The binder covers a surface at the N-terminal end of a Chromobacterium phage tail assembly protein: an exposed, lysine-rich strand and the adjoining patch of charged and nonpolar side chains. The structures and binding outcomes here are all computed predictions, with no affinity measurements behind them.

Target sequence: MKKSKITTLDVGRDVVCRELTVAEIRALFERPPTDQVDALLLPGISLTELAAMTDLPLEDMAALPPSQLEKVLADCREVNPNFFGMQARLEKLLAAARS

Starting binder, an 88-residue miniprotein: SNIVEFRLTSKKGNTYFFEVDFDEETMIFYGEDKNGEDLDEEDFVRDYEEDPSLEEQFLETLRGMPEDNQEIVIRLFRALIRSGRERQ

Predicted starting complex, target first:
């Protein structure tokens, strides 16, 4: 079952989150975040990765408060659970390597 | 009362499912062909533009809702259509 979720942000912008294919997930490993805010603002995902799951491009995110991006992230977690599970496993592996 | 589910069925036998949460103002969408294979928003838009019965079914579903709820559903439905068009 391939689901999409549509949310209206408080600013009136509608955002559609869709499930990525395996090929799209693979391609994300070749798209590094543009800066530290992109990489680190949201837990468990970069803004570049969030844009890939949605119809909200990076340039449009710049005008949004982080709390509105968290609403988009909540949708993306519901629609892309396997992506976020993969990221959590990677994070644990990296933490184990450092200890 | 806070969640409404509806479906639209094309003449070809494709079924599209919608679940609207009026408290969150969100919609979940998915589709299946007659064999249970997944259909996405791009497939929906193609059918919607080719099969007038889908719009007719949608409008009939709206008429059964309070006016405030109609506004939310129309906005979310338009966003889905726009998203599917932008993909192809």
């Amino acid at each position: 079952m391939k689901k999409s979720k549509i949310t209206t942000l408080d600013v009136g912008r509608d955002v559609v989150c869709r499930e990525l294919t395996v090929a799209e997930i693979r391609a994300l490993f070749e798209r590094p975040p543009t800066d530290q805010v992109d990489a680190l603002l949201l837990p468990g995902i970069s803004l570049t990765e969030l844009a890939a799951m949605t119809d909200l491009p990076l340039e449009d995110m710049a005008a949004l408060p982080p709390s509105q991006l968290e609403k988009v992230l909540a949708d993306c977690r519901e629609v892309n659970p396997n992506f976020f599970g993969m990221q959590a496993r990677l994070e644990k592996l990296l933490a184990a390597a450092r200890s | 009362s806070n969640i409404v589910e509806f479906r639209l069925t094309s003449k070809k036998g494709n079924t599209y499912f919608f679940e609207v949460d009026f408290d969150e103002e969100t919609m979940i969408f998915y589709g299946e062909d007659k064999n249970g294979e997944d259909l996405d928003e791009e497939d929906f838009v193609r059918d919607y533009e080719e099969d007038p019965s889908l719009e007719e079914q949608f409008l009939e579903t709206l008429r059964g809702m309070p006016e405030d709820n109609q506004e939310i559903v129309i906005r979310l439905f338009r966003a889905l259509i726009r998203s599917g068009r932008e993909r192809q």

The binder's third strand pairs with the target's S4 and I6, while its third helix lies across the target's D14 and V16. Each candidate makes substitutions in the best design so far, initially the starting binder, and is compared with it.

Q: What happens to target engagement with E to R at position 25, E to N at position 37 and S to E at position 83?

A: Engagement is predicted to weaken. Binder R25, replacing a glutamate that only grazes the target, bonds with target I6 and T8 and forms a salt bridge with D14. Binder position 83 trades target V16 for salt bridges with K2 and R18, but nears the binder's own acidic E24. The binder docks differently, so these attractive pairings may cost it a better overall fit.

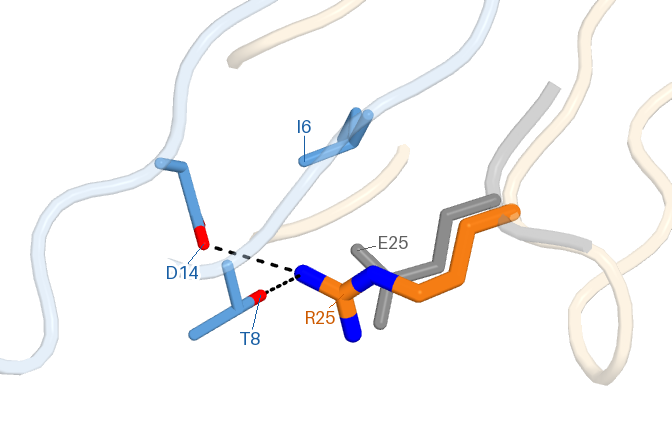
E to R at position 25 near target I6, T8 and D14, with the old binder overlaid on the new pose (old side chain gray, new orange, target blue). Throughout, dashed lines are the polar contacts of just the one model drawn; the text counts only contacts that most of the models share.

Q: Is binding lost with E to K at position 32, D to L at position 38 and R to D at position 75?

A: Yes, predicted binding declines. Binder R75 hydrogen-bonds to target T8 and forms a salt bridge with D14; aspartate does neither and shares D14's charge. Binder L38 still touches target M1 but gives up aspartate's hydrogen bond to the K2 backbone. Either loss could contribute.

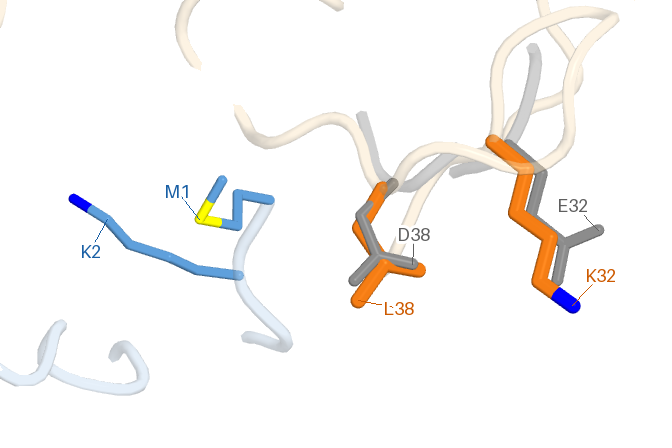
D to L at position 38 and E to K at position 32, with target M1 and K2.

Q: Could E to R at position 25, T to S at position 26 and E to N at position 37 weaken the interaction?

A: Unlikely; it should strengthen greatly, and this becomes the best design so far. Binder R25 makes a backbone hydrogen bond with target T8, extending the strand pairing. The smaller binder S26 keeps target T7 but releases K5, and binder R75 moves its hydrogen bond from target T8 to the G12 backbone. Binder N37 makes no lasting contact. A better-seated strand may explain the gain, though the first candidate shows that R25 and N37 do not guarantee it.

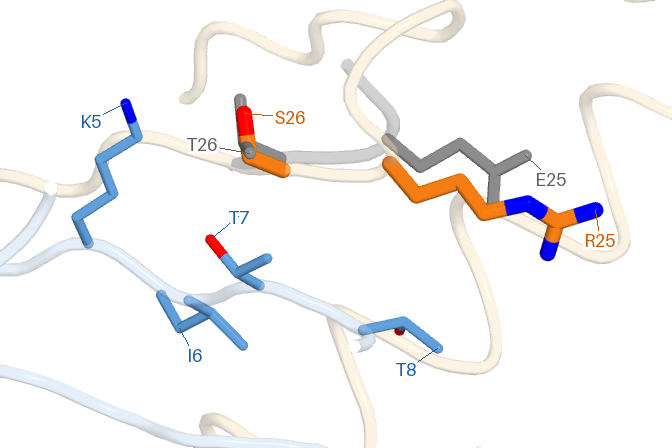
T to S at position 26 and E to R at position 25, beside target K5 through T8.

Q: How does engagement respond to E to I at position 32, R to A at position 75 and L to N at position 76?

A: It is probably much weaker. Alanine is too short to reproduce binder R75's bonds to target G12 and D14. Binder N76 gains a hydrogen bond to target T8, but loses T7 and puts a polar amide against nonpolar I6, plausibly a poor exchange for leucine.

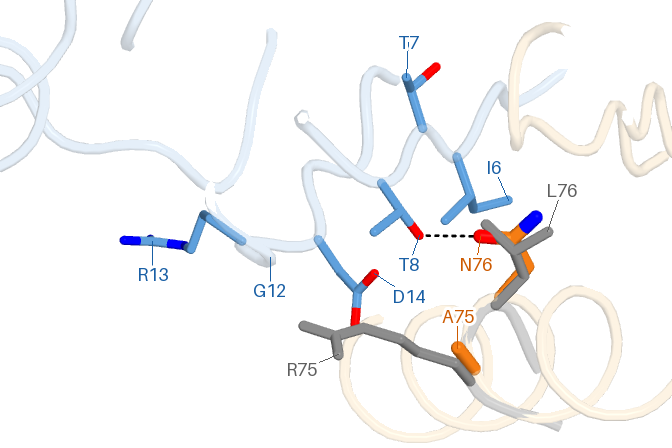
L to N at position 76 and R to A at position 75, with target I6, T7, T8, G12 and D14.

Q: Does binding suffer with Y to L at position 30, D to E at position 38 and R to W at position 75?

A: Yes, predicted binding drops sharply, and the complex cannot be modelled reliably. Binder Y30 and D38 ordinarily hold the target's N-terminus, and tryptophan lacks the charge binder R75 offers target D14. Which change matters most is unresolved.

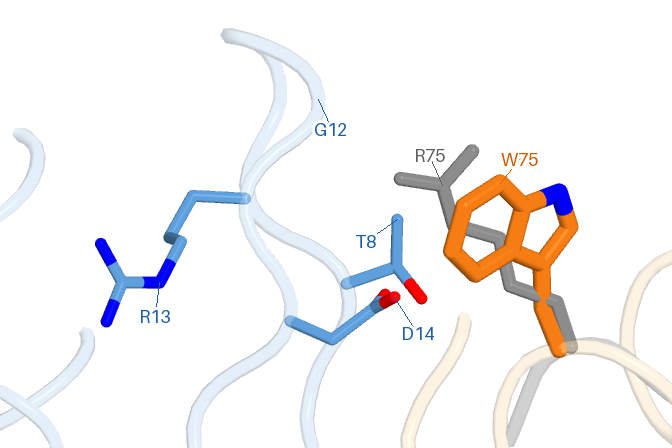
R to W at position 75, overlaid on the earlier pose near target T8, G12 and D14.

Q: Could R to M at position 75, R to L at position 82 and S to D at position 83 weaken the interaction?

A: Yes, it likely weakens greatly. Binder M75 touches target I6 and D14 but cannot form arginine's salt bridge. Binder D83 leaves target V16 for K2 and R18, and, as in the first candidate, that pairing accompanies a different binding orientation.

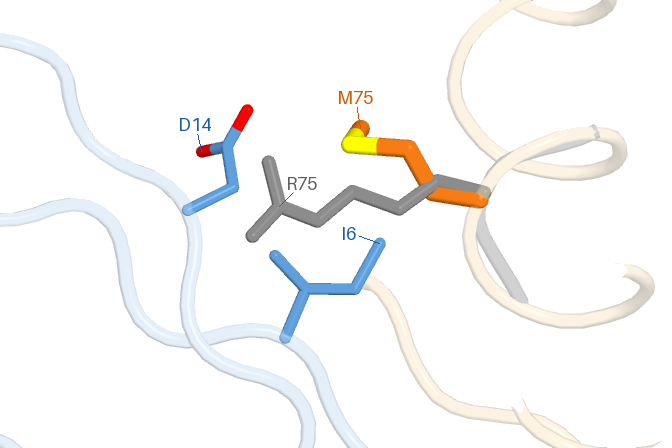
R to M at position 75 near target I6 and D14, with the old binder overlaid on the new pose.

Q: Predict the consequence of E to K at position 19, R to E at position 25 and P to S at position 66.

A: Engagement is probably weaker. Binder E25 keeps the backbone bond to target T8, and the other substitutions lie off the interface. Binder L76 loses target T7, but the contacts explain little; glutamate may be less welcome near the target's acidic D14.

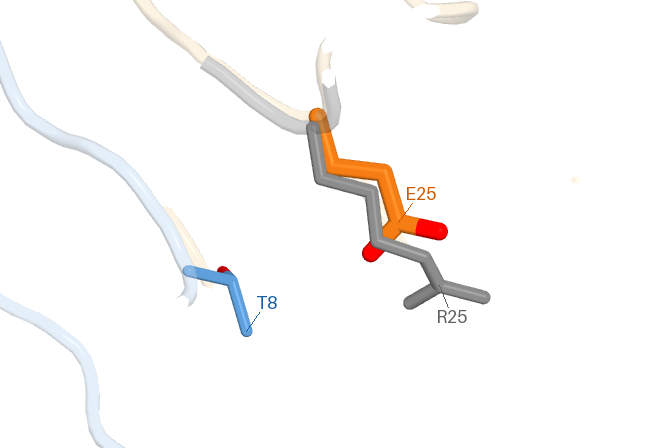
R to E at position 25, beside target T8.

Q: Is binding lost with E to R at position 24, Y to L at position 30 and L to P at position 76?

A: Yes, the predicted decline is large. Binder position 24 exchanges its salt bridge with target K5 for repulsion, despite a new pairing with target D75. Proline may distort the binder's helix, where neighboring R75 loses packing against target T8 and D14. Binder L30 retains tyrosine's partners, target M1 and K3.

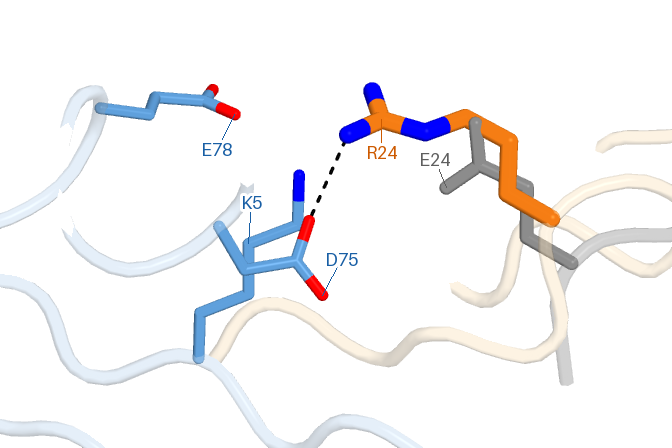
E to R at position 24, with target K5, D75 and E78.

Q: Might S to T at position 26, D to P at position 38 and Q to R at position 70 weaken the interaction?

A: Yes, it likely weakens greatly. Binder T26 regains target K5, while binder R25 loses its backbone bond to target T8. Binder P38 only brushes target K2, giving up the hydrogen bond and the M1 contact. Both ends of the target strand thus appear less secure.

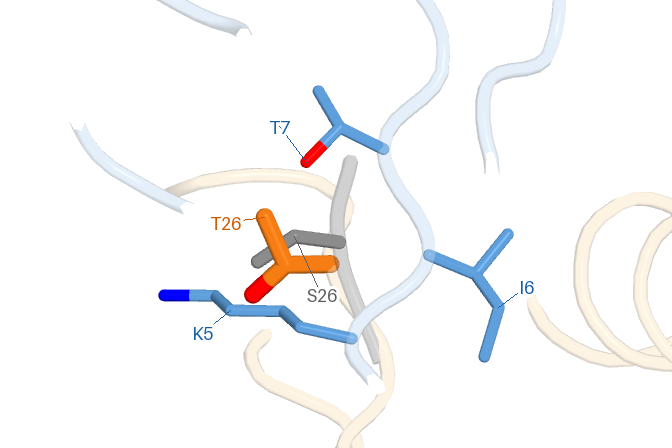
S to T at position 26, beside target K5, I6 and T7.

Q: What follows from E to S at position 41, V to A at position 45 and S to E at position 83?

A: Engagement is probably stronger, making this the best design so far. Binder E83 now keeps target V16 and reaches D55, without the earlier change of orientation. Binder S41 drops glutamate's hydrogen bond to target S4, while binder F29 settles against S4 and binder D38 shifts its bond to the target's M1 backbone. Closer packing may be responsible, but no substitution is isolated.

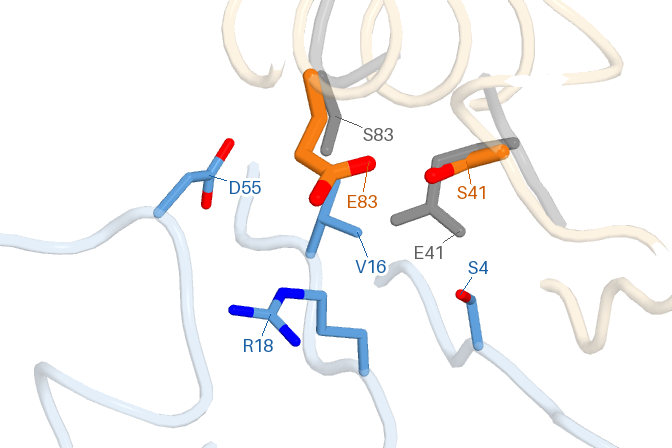
S to E at position 83 and E to S at position 41, with target S4, V16, R18 and D55.

Q: Is binding lost with P to G at position 52, G to K at position 64 and F to V at position 77?

A: No, predicted binding is preserved. These positions in the binder's second and third helices make no lasting target contact before or after. The best design so far stays unchanged.

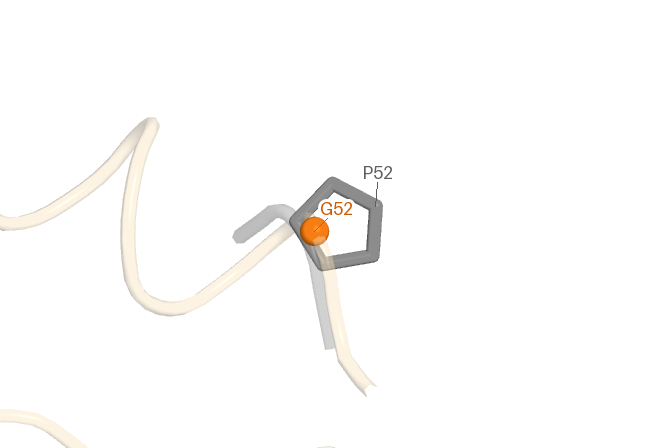
P to G at position 52, with no target residue close enough to draw.

Q: Could R to H at position 25, M to D at position 27 and A to Y at position 79 weaken the interaction?

A: Yes, it likely weakens greatly, and no dependable binding arrangement emerges. Aspartate would put a charge where binder M27 covers target I6, and tyrosine may crowd the space where small binder A79 meets target D14.

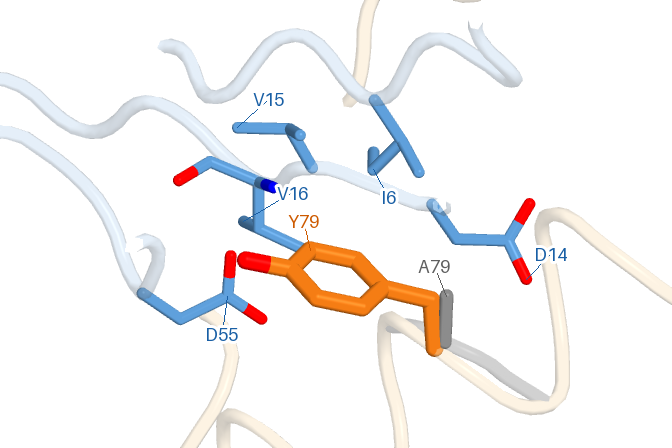
A to Y at position 79, overlaid on the earlier pose near target I6, D14 and V16.

Q: Predict the effect on engagement of V to I at position 4, T to I at position 9 and T to A at position 61.

A: There is probably little change. These sites in the binder's first strand and second helix stay clear of the target, and the substitutions are not kept.

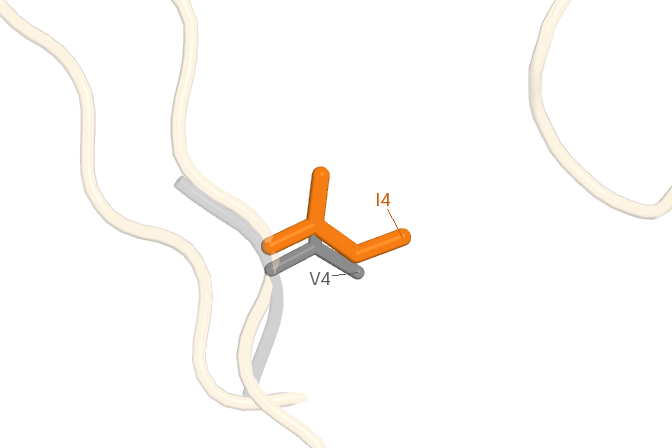
V to I at position 4, with no target residue close enough to draw.

Q: Does binding fall with I to T at position 28, F to L at position 29 and R to I at position 75?

A: Yes, predicted binding falls steeply. The strand pairing slips: binder position 29 bonds to target K2 instead of S4, binder R25 to I6 instead of T8, and binder position 28 moves from K5 to M1. Binder I75 also lacks arginine's bonds to target G12 and D14, which may help fix the alignment.

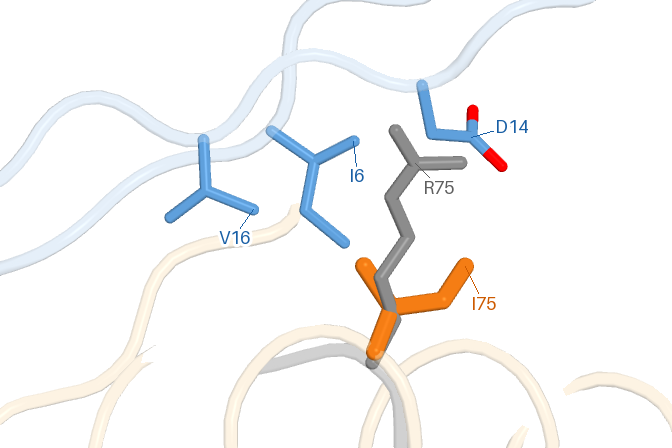
R to I at position 75 near target I6, D14 and V16, with the old binder overlaid on the new pose.

Q: Could F to H at position 17, D to N at position 21 and E to P at position 67 weaken the interaction?

A: Unlikely; it should stay similar. Neither the old nor the new side chains engage the target, and the best design so far stands.

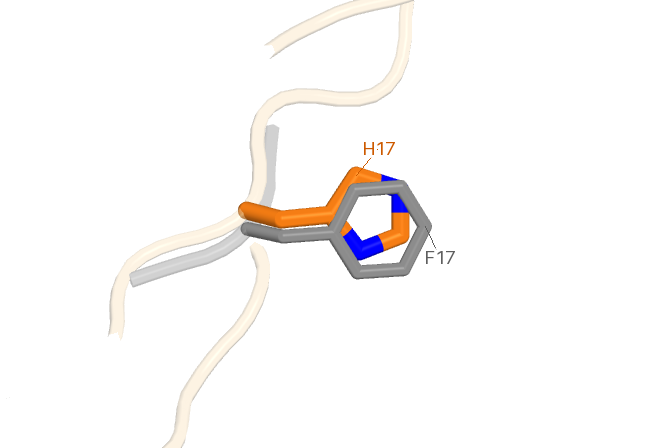
F to H at position 17, with no target residue close enough to draw.

Q: What happens to engagement with R to E at position 25, M to L at position 27 and N to E at position 37?

A: It is probably weaker. Binder L27 preserves methionine's contacts with target I6, but binder E25 loses the backbone bond to target T8, and binder R75 returns from target G12 to T8. Both returns to glutamate at position 25 accompany a decline, suggesting that arginine suits this setting better.

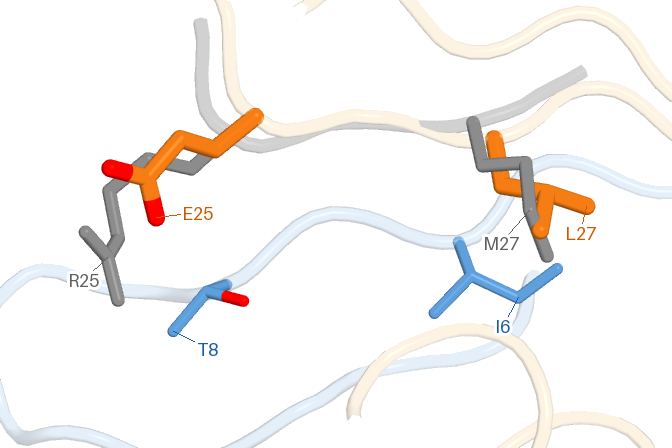
M to L at position 27 and R to E at position 25, beside target I6 and T8.

Q: Is binding lost with E to D at position 24, I to N at position 28 and E to D at position 83?

A: Yes, predicted binding declines sharply. The strand slips again, with binder M27 pairing to target S4 instead of I6 and binder N28 leaving target K5. Binder D24 attracts target K3 and K5 but approaches acidic E78, while binder D83 abandons target V16 for R18. New salt bridges apparently cannot offset the misalignment.

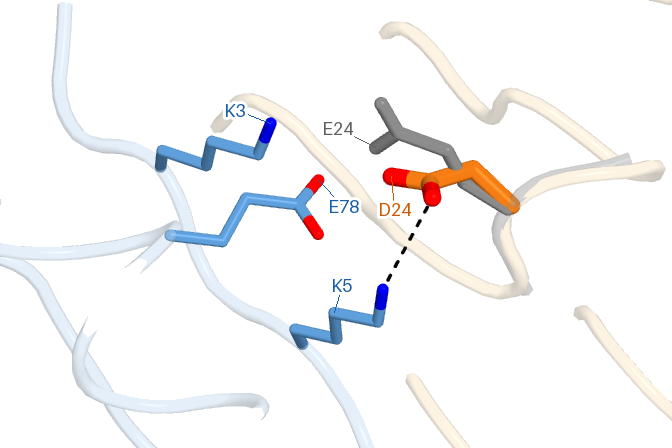
E to D at position 24 near target K3, K5 and E78, with the old binder overlaid on the new pose.

Q: Might S to T at position 26, N to E at position 37 and E to S at position 83 weaken the interaction?

A: Yes, it likely does. Binder T26 again touches target K5, while binder E24 loses its salt bridge to that lysine. Binder S83 keeps target V16 but no longer reaches D55. Either change may contribute.

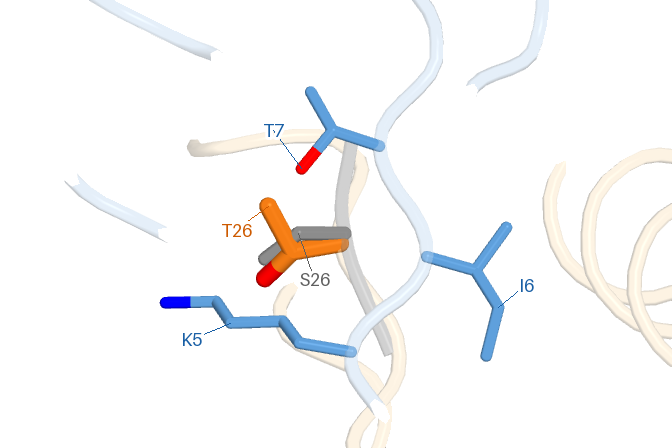
S to T at position 26, with target K5, I6 and T7.

The best design overall is the tenth candidate, predicted to bind far better than the start. It carries R25, S26, N37, S41, A45 and E83.

Final sequence: SNIVEFRLTSKKGNTYFFEVDFDERSMIFYGEDKNGNDLDSEDFARDYEEDPSLEEQFLETLRGMPEDNQEIVIRLFRALIREGRERQ

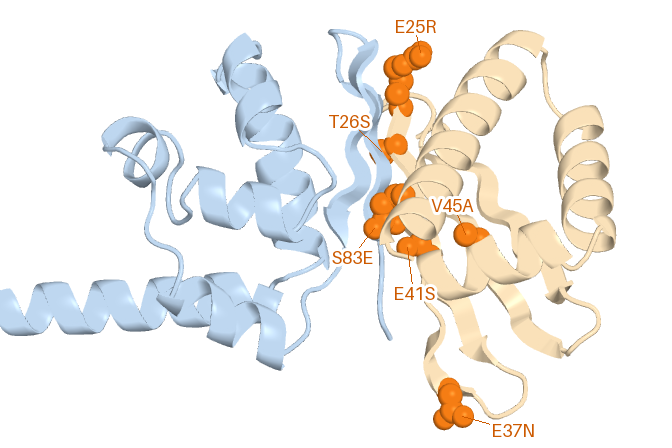
The whole final complex, with the target pale blue, the binder pale orange and side chains differing from the start as orange spheres.

The predictions favor a binder strand held in register, with binder R25, M27 and F29 bonding to the backbone of target T8, I6 and S4. Nonpolar binder M27, L76 and L80 cover target I6, with small S26 beside target T7 and small A79 against target D14. Binder position 75 appears to need arginine's reach and charge for target G12 and D14, since every replacement accompanies a decline, though none is tested alone.

Toward the target's N-terminus, the predictions favor acidic binder E24 and D40 opposite target K5 and K2, with binder I28 against K5 and binder Y30 and D38 holding M1. Glutamate at binder position 83 suits the design when it rests against target V16. They disfavor proline at binder contact sites, polar replacements at binder positions 27, 28 and 76, and new salt bridges that come with a shifted strand.